The starting design is a 93-residue helical minibinder that lies against an MbcA/ParS/Xre antitoxin family protein from Paraglaciecola.

Target sequence: MSIDMAPKAIIDYSFTSQSIRKLAADYGISLNKLASIIGCTSTKIYSKPIRLPTGPTQRLLQLSDLMCLATDYFGSVSRTKKWFVEYNLGLDAKPLQLCETVEGIKRVENSILRLAAGMTA

Starting binder sequence: SEDEELEAALSPEQLAKVEKVAKRYIEDDPDLSPEDKKELRRFVLRSFRIMSDPNLSSEEKAEKLSKELGEGFRKFGLILIMMIRQVERELAQ

Folding the sequences together gives this model.
């Protein structure tokens, strides 16, 4: 995660529970699954639109940064989305599922970097 | 047109940054119709203008961006977050 976070407060304030619901639909996964990935309780997501807590917001931003990196390699957002939700043999998991932890995000990032380098890894 | 008005408010340098984001995330996506691409480009333009507006407080910028996200998420989802992040990065340069 090498992105300058200078306007971070603006973006952090912008995300709501409604945003998460729509995002889960975009990935074709349940709201509960996306909530687990970003570390947000599902009960708060089902209530009236509220601003996301800082922790879940930071996980979303980390995920977004990772997907930007992947998009550089895969050439489109659509291909990136597919890669993240399909089982990956090298990772022995769906990459999106690994994004529940900082360690999993790093494993996914390293996998993308190895693909971009054209190396056996 | 609205697109022309949005673009006219930007310097050539700012417009080049908008085009960089659009090229990276919008123009080559096979799932986007021409109308979707136009709508997403407008989103990038509006986001850039909001985030770069010296007359808006940070809270005002966030509130305006939250509205833009809410209006677009039904159709476009995560691509909107990715684009806002890239606008943020371009503004930091």

Nothing here was tested at the bench: all structures and effects on binding are computed predictions.

The binder's helix 5 forms the middle of the interface. Its L78, I81 and M82 cover a hydrophobic surface that includes target F15, L23 and M67, while its R85 pairs with target D65. Helix 4 runs along the target from I10 to K22, and helix 2 reaches target T71 and D72. Mutations always refer to the binder. Each variant is built on and compared with the current lead, initially the starting design.

Problem: In helix 2, R24 forms a salt bridge with target D72; in helix 4, F73 rests against target S19 and K22. What does R24→Y + F73→H do?

Solution: Predicted affinity is far lower. The binder cannot be placed reliably, so its new contacts are unknown. Losing the positive charge opposite target D72 may matter, but either mutation could be responsible.

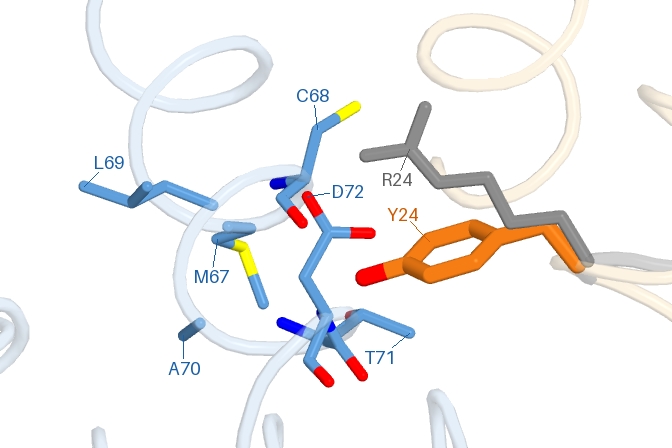
R24→Y overlaid on the earlier pose, with the old side chain gray, the new one orange and target residues M67 to D72 blue. Only one of the repeated predictions is pictured each time, with dashes for its possible hydrogen bonds; some don't hold up in repeat predictions, and the text doesn't count them.

Problem: How does F73→V alone fare, removing the ring that lies against target S19 and K22?

Solution: The predicted effect is positive, and this variant becomes the current lead. V73 only grazes target S19, and the binder shifts position. A smaller side chain may let helix 4 settle more comfortably.

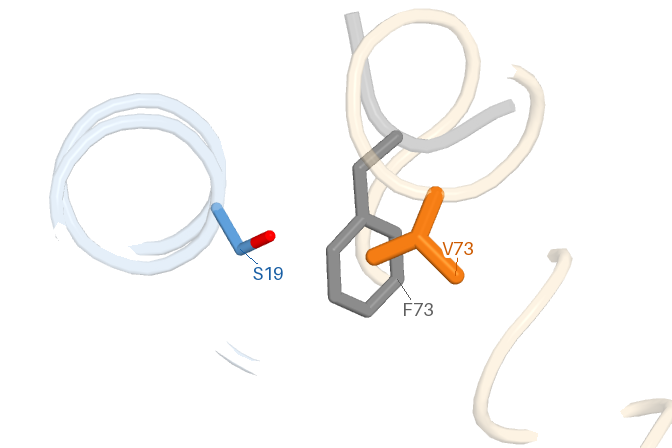
F73→V beside target S19, with the old binder overlaid on the new pose.

Problem: S58 in helix 4 has no consistent target contact, and V73 just reaches target S19. What follows from S58→P + V73→T?

Solution: Predicted affinity is about the same, so neither mutation is kept. P58 finds no lasting partner, while T73 lies against target S14 and hydrogen bonds to its backbone and to target S19. These bonds may only repay the cost of taking a hydroxyl out of water.

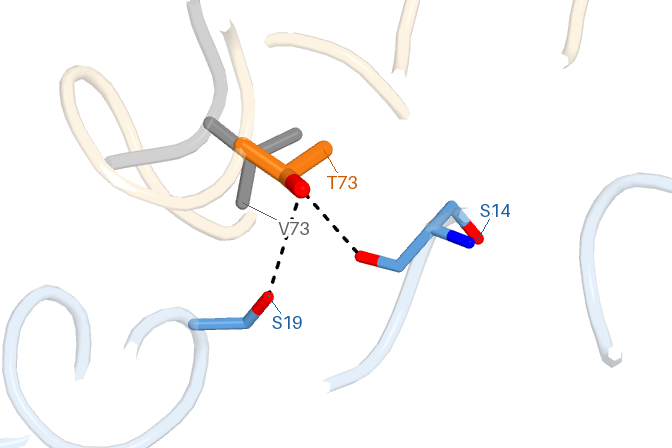
V73→T with target S14 and S19.

Problem: In helix 5, L78 nestles against target L23, Y27 and M67, and I79 meets target V77. What is the effect of L78→D + I79→V?

Solution: The predicted effect is strongly negative, and no dependable binding arrangement emerges. Burying aspartate's charge among hydrophobic residues is the likeliest cause, although shortening I79 may contribute.

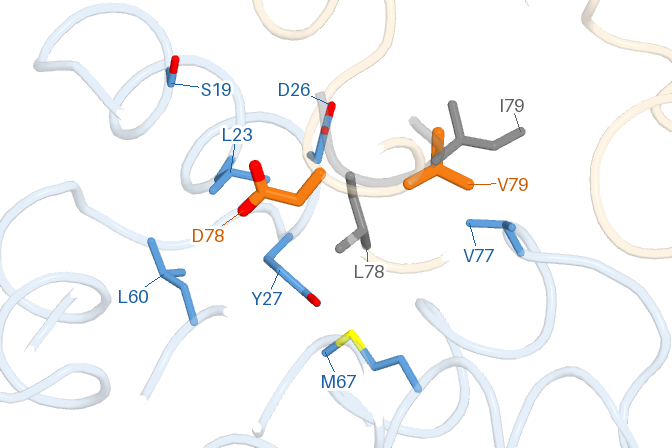
L78→D + I79→V overlaid on the earlier pose, near target L23, Y27, M67 and V77.

Problem: V73 makes only light contact with target S19. What happens with V73→T by itself?

Solution: There is little change in predicted affinity, and valine stays. This time T73 leans on target F15. Threonine and valine have similar branched shapes, suggesting that size matters more here than polarity.

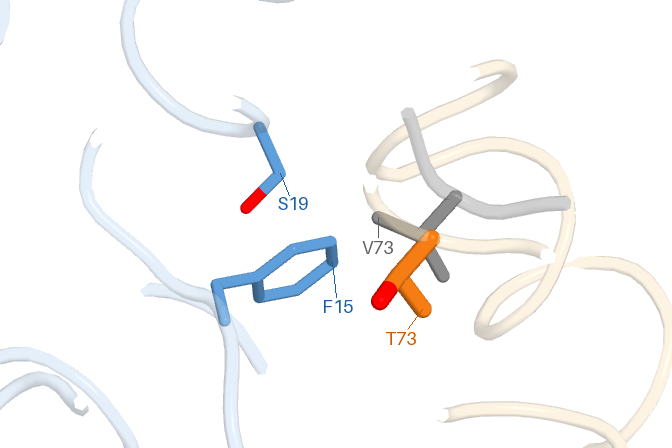
V73→T with target F15 and S19.

Problem: S58, near the start of helix 4, lacks a regular target partner. How does S58→P do alone?

Solution: The predicted effect is neutral, and the current lead stands. P58 merely brushes target S2. Proline is often tolerated in a helix's first turn, which may explain why it does no harm.

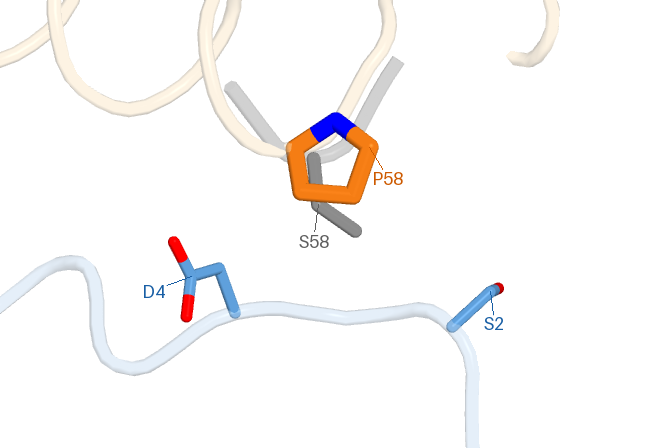
S58→P near target S2 and D4, with the old binder overlaid on the new pose.

Problem: M82 in helix 5 fits against target S64, M67, C68 and V77, while A92 at the helix's end has no stable contact. What does M82→I + A92→M bring?

Solution: Predicted affinity is lower. I82 only skims target S64, M67 and C68, and M92 gains no partner. Branched isoleucine probably cannot match the reach of flexible methionine, though the mutations are not tested separately.

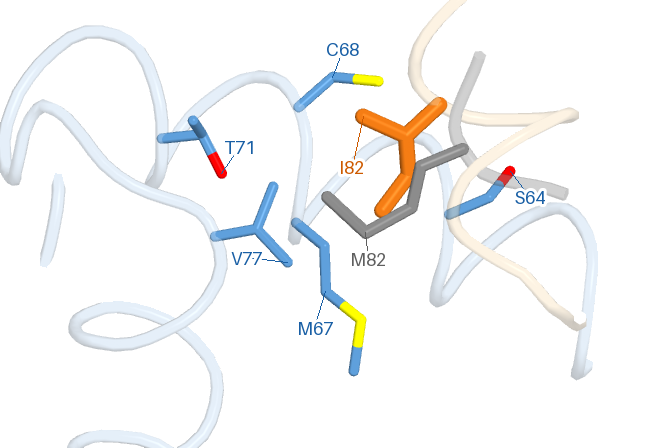
M82→I among target S64, M67, C68 and V77.

Problem: L56 sits in the loop before helix 4, without a persistent target contact. Does L56→G matter?

Solution: Predicted affinity hardly moves, and leucine is retained. G56 does not engage the target either, so this side chain seems to contribute little to the interface.

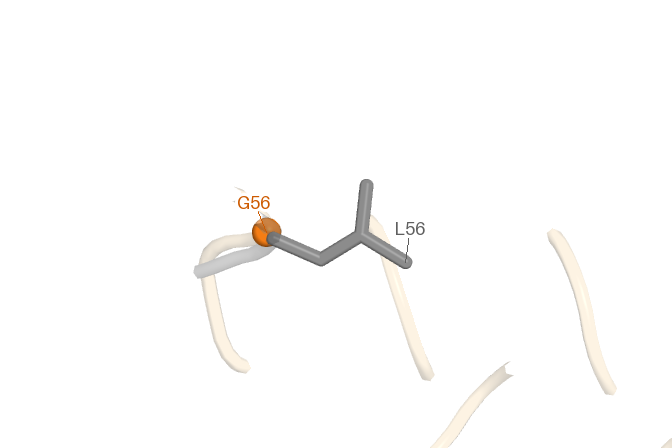
L56→G, with the old binder overlaid on the new pose and no target residue near enough to draw.

Problem: In the current lead, neither E88 nor R89 of helix 5 holds a target contact. What comes of E88→Y + R89→M?

Solution: The pair has a negative predicted effect. Y88 hydrogen bonds to the backbone of target S2 and lies against target I3 and P7, while M89 grazes that same I3. These added contacts do not explain the decline.

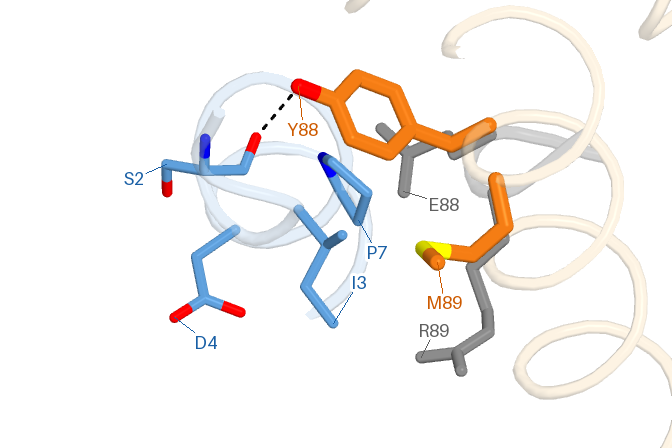
E88→Y + R89→M near target S2, I3 and P7, with the old binder overlaid on the new pose.

Problem: Binder Q14 in helix 2 has no regular target contact, and D29 in the following loop brushes target V77. How does Q14→V + D29→N compare?

Solution: Predicted affinity is far higher, making this the current lead. V14 still has no partner and N29 still brushes target V77, but other residues gain contacts. Binder R24 reaches target G75 and the backbone of target D72, and binder D31 forms a salt bridge with target K81. Removing a charge beside a hydrophobic valine may help the loop settle, although neither mutation can be credited alone.

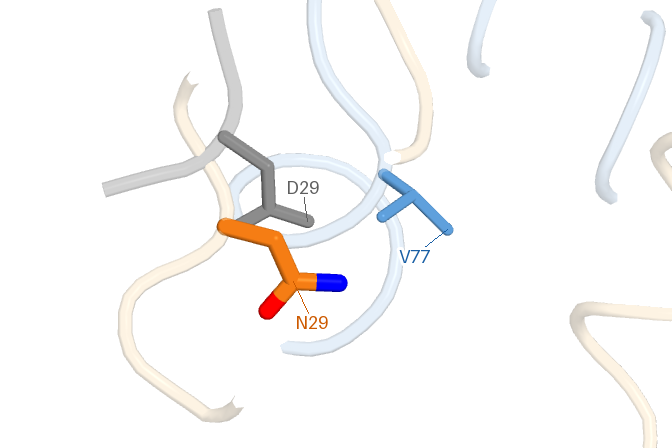
D29→N beside target V77.

Problem: R24 now holds target D72 through a salt bridge and a hydrogen bond and also contacts target G75 and V77. E88 rests on target M5. What does R24→Q + E88→R do?

Solution: The predicted effect is roughly neutral, so the current lead remains. Q24 keeps only a backbone hydrogen bond to target V77. R88 contacts target M5 and I11, and binder L65, L69 and I84 gain packing in that region. Gains there may offset the lost salt bridge.

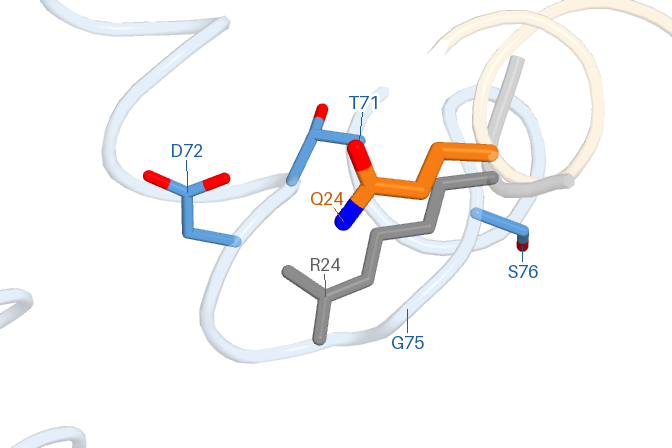
R24→Q with target T71, D72, G75 and S76.

Problem: Y25 in helix 2 lies against target T71 and V77, and Q86 in helix 5 lightly contacts target C68 and D72. What results from Y25→F + Q86→E?

Solution: Predicted affinity is much lower. F25 preserves the ring's packing and adds target C68, but E86 puts a negative charge near target D72, and binder R24 loses several contacts. Repulsion is a plausible cause, though the missing tyrosine hydroxyl may also count.

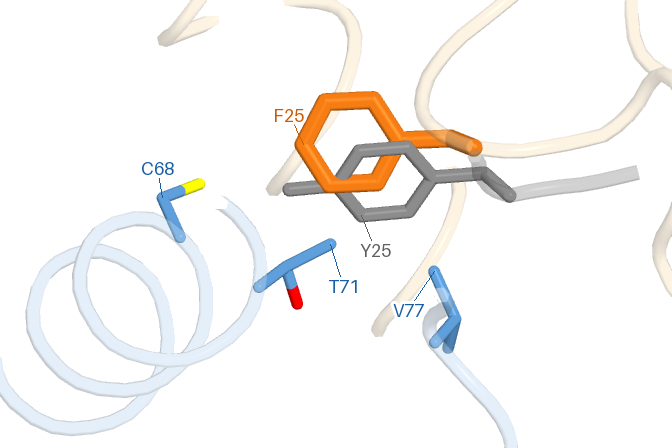
Y25→F with target C68, T71 and V77.

Problem: K75 in helix 4 hydrogen bonds through its backbone to target K22, and L78 now sits against target F15, L23 and S64. How does K75→N + L78→Y fare?

Solution: A large negative effect is predicted, with no trustworthy placement of the binder. Tyrosine may be too bulky and polar for leucine's niche, and asparagine could also weaken helix 4.

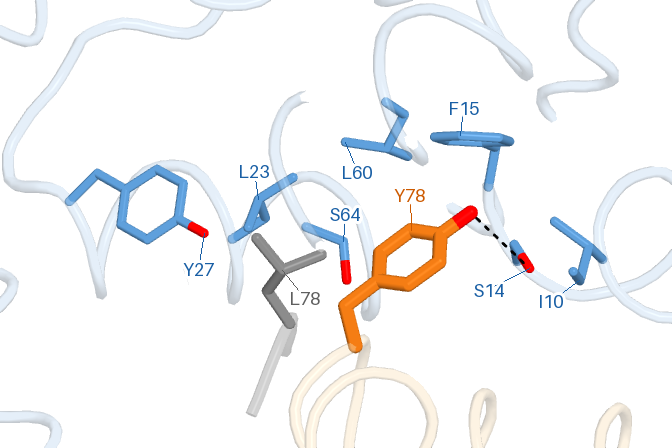
L78→Y with target F15, L23, Y27 and S64.

Problem: R24 pairs with target D72, while R89 now pairs with target D65 and leans on target C68. What is the effect of R24→H + R89→V?

Solution: This variant has far lower predicted affinity. H24 only skims target T71, G75 and S76, and V89 holds no contact. Giving up two salt bridges together probably costs too much, and binder R85 and E88 lose packing as well.

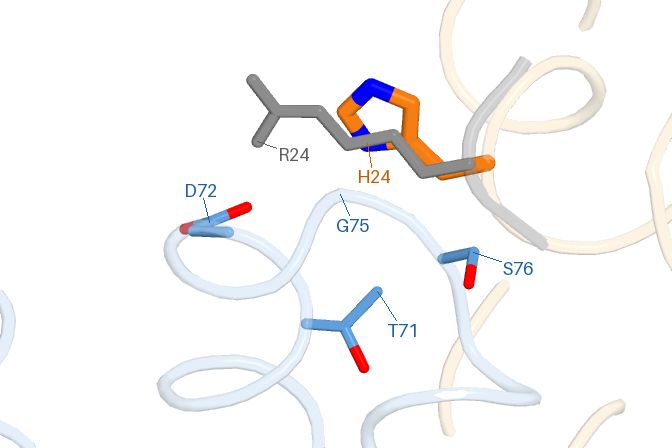
R24→H with target T71, D72, G75 and S76.

Problem: M82 covers target S64, M67 and C68, and Q86 just reaches target C68 and D72. What happens with M82→S + Q86→R?

Solution: The predicted effect is sharply negative. S82 hydrogen bonds to target S64 and R86 forms a salt bridge with target D72, while several contacts elsewhere disappear. The new polar bonds apparently cannot replace methionine's hydrophobic packing, though arginine might also crowd its neighbours.

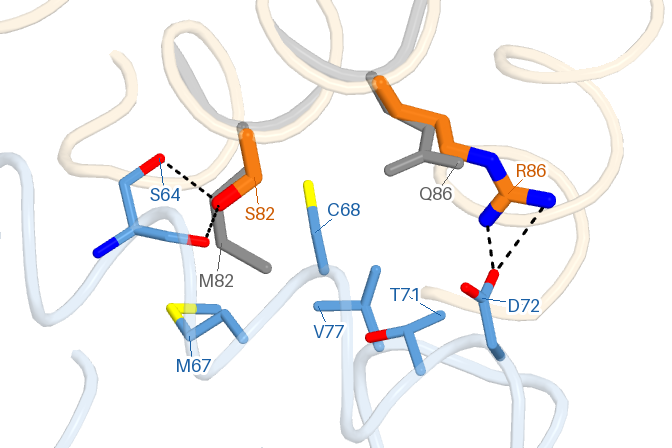
M82→S + Q86→R with target S64, M67, C68 and D72.

Problem: In helix 4, L69 rests on target I11, and F76 grazes target K22 and D26. What does L69→F + F76→Q yield?

Solution: Predicted affinity is far lower, and the binder's position becomes uncertain. No contacts are available to explain this. A ring at position 69 might crowd the interface, or losing F76 might loosen the binder's own fold.

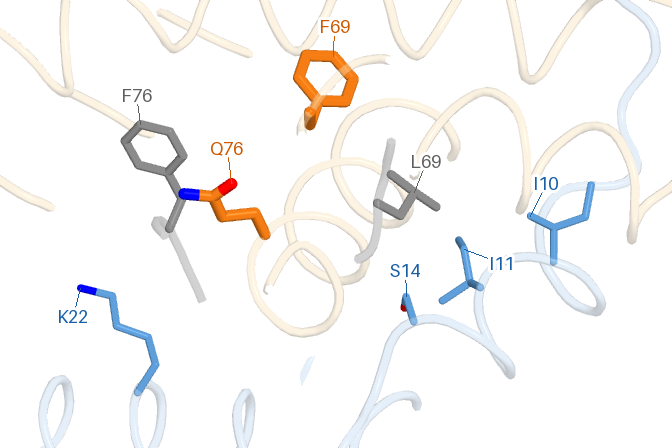
L69→F + F76→Q overlaid on the earlier pose, near target I10, I11, S14 and K22.

Problem: Also in helix 4, G70 scarcely reaches target S14, while V73 now lies against target F15 and S19. How does G70→I + V73→T compare?

Solution: Predicted affinity is higher, and both mutations enter the current lead. I70 settles against target S14 and T16, and T73 hydrogen bonds to target S19. Isoleucine probably fills space that glycine left empty and may steady the helix. V73→T was neutral in an earlier lead, which points toward G70→I without isolating it.

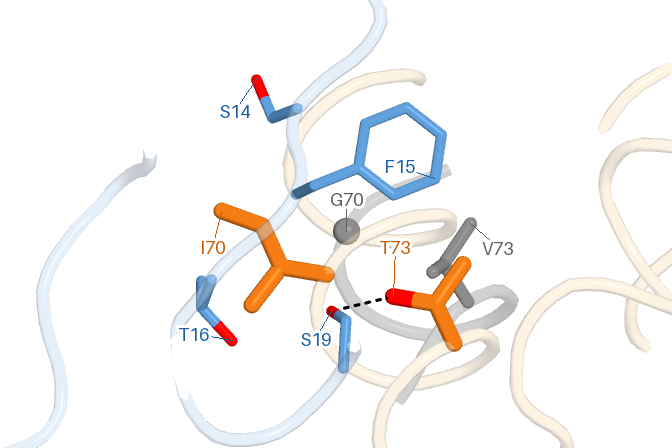
G70→I + V73→T with target S14, F15, T16 and S19.

This last variant is the best overall. It carries Q14→V + D29→N + G70→I + F73→T, with a confidently modelled interface and far higher predicted affinity than the starting design.

Final binder sequence: SEDEELEAALSPEVLAKVEKVAKRYIEDNPDLSPEDKKELRRFVLRSFRIMSDPNLSSEEKAEKLSKELIEGTRKFGLILIMMIRQVERELAQ

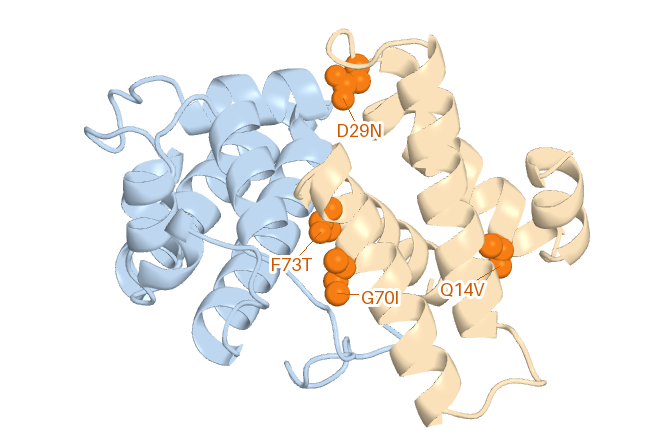
The whole final complex, with the target pale blue, the binder pale orange and side chains that differ from the start as orange spheres.

For this target, the predictions favor a hydrophobic centre on the binder's helix 5: leucine at 78 against target F15, L23 and L63, isoleucine at 81 against target Y13 and F15, and flexible methionine at 82 across target S64, M67 and C68. Around it, they favor positive or neutral polar partners for the target's acids, with binder R85 and R89 facing target D65, and binder R24 and Q86 facing target D72.

On helix 4, the preferred combination is leucine at 69, a hydrophobic side chain at 70 and a small branched one at 73. Near target V77, it is binder Y25 and a neutral N29, the latter tested only together with V14, while binder D31 pairs with target K81.

Mostly on the evidence of paired mutations, the predictions argue against a charge or bulky ring at binder position 78, a shorter side chain at 82, an acid at 86, and removing the arginines at 24 and 89 together. They favor keeping the hydrophobic centre well fitted over trading it for extra polar bonds.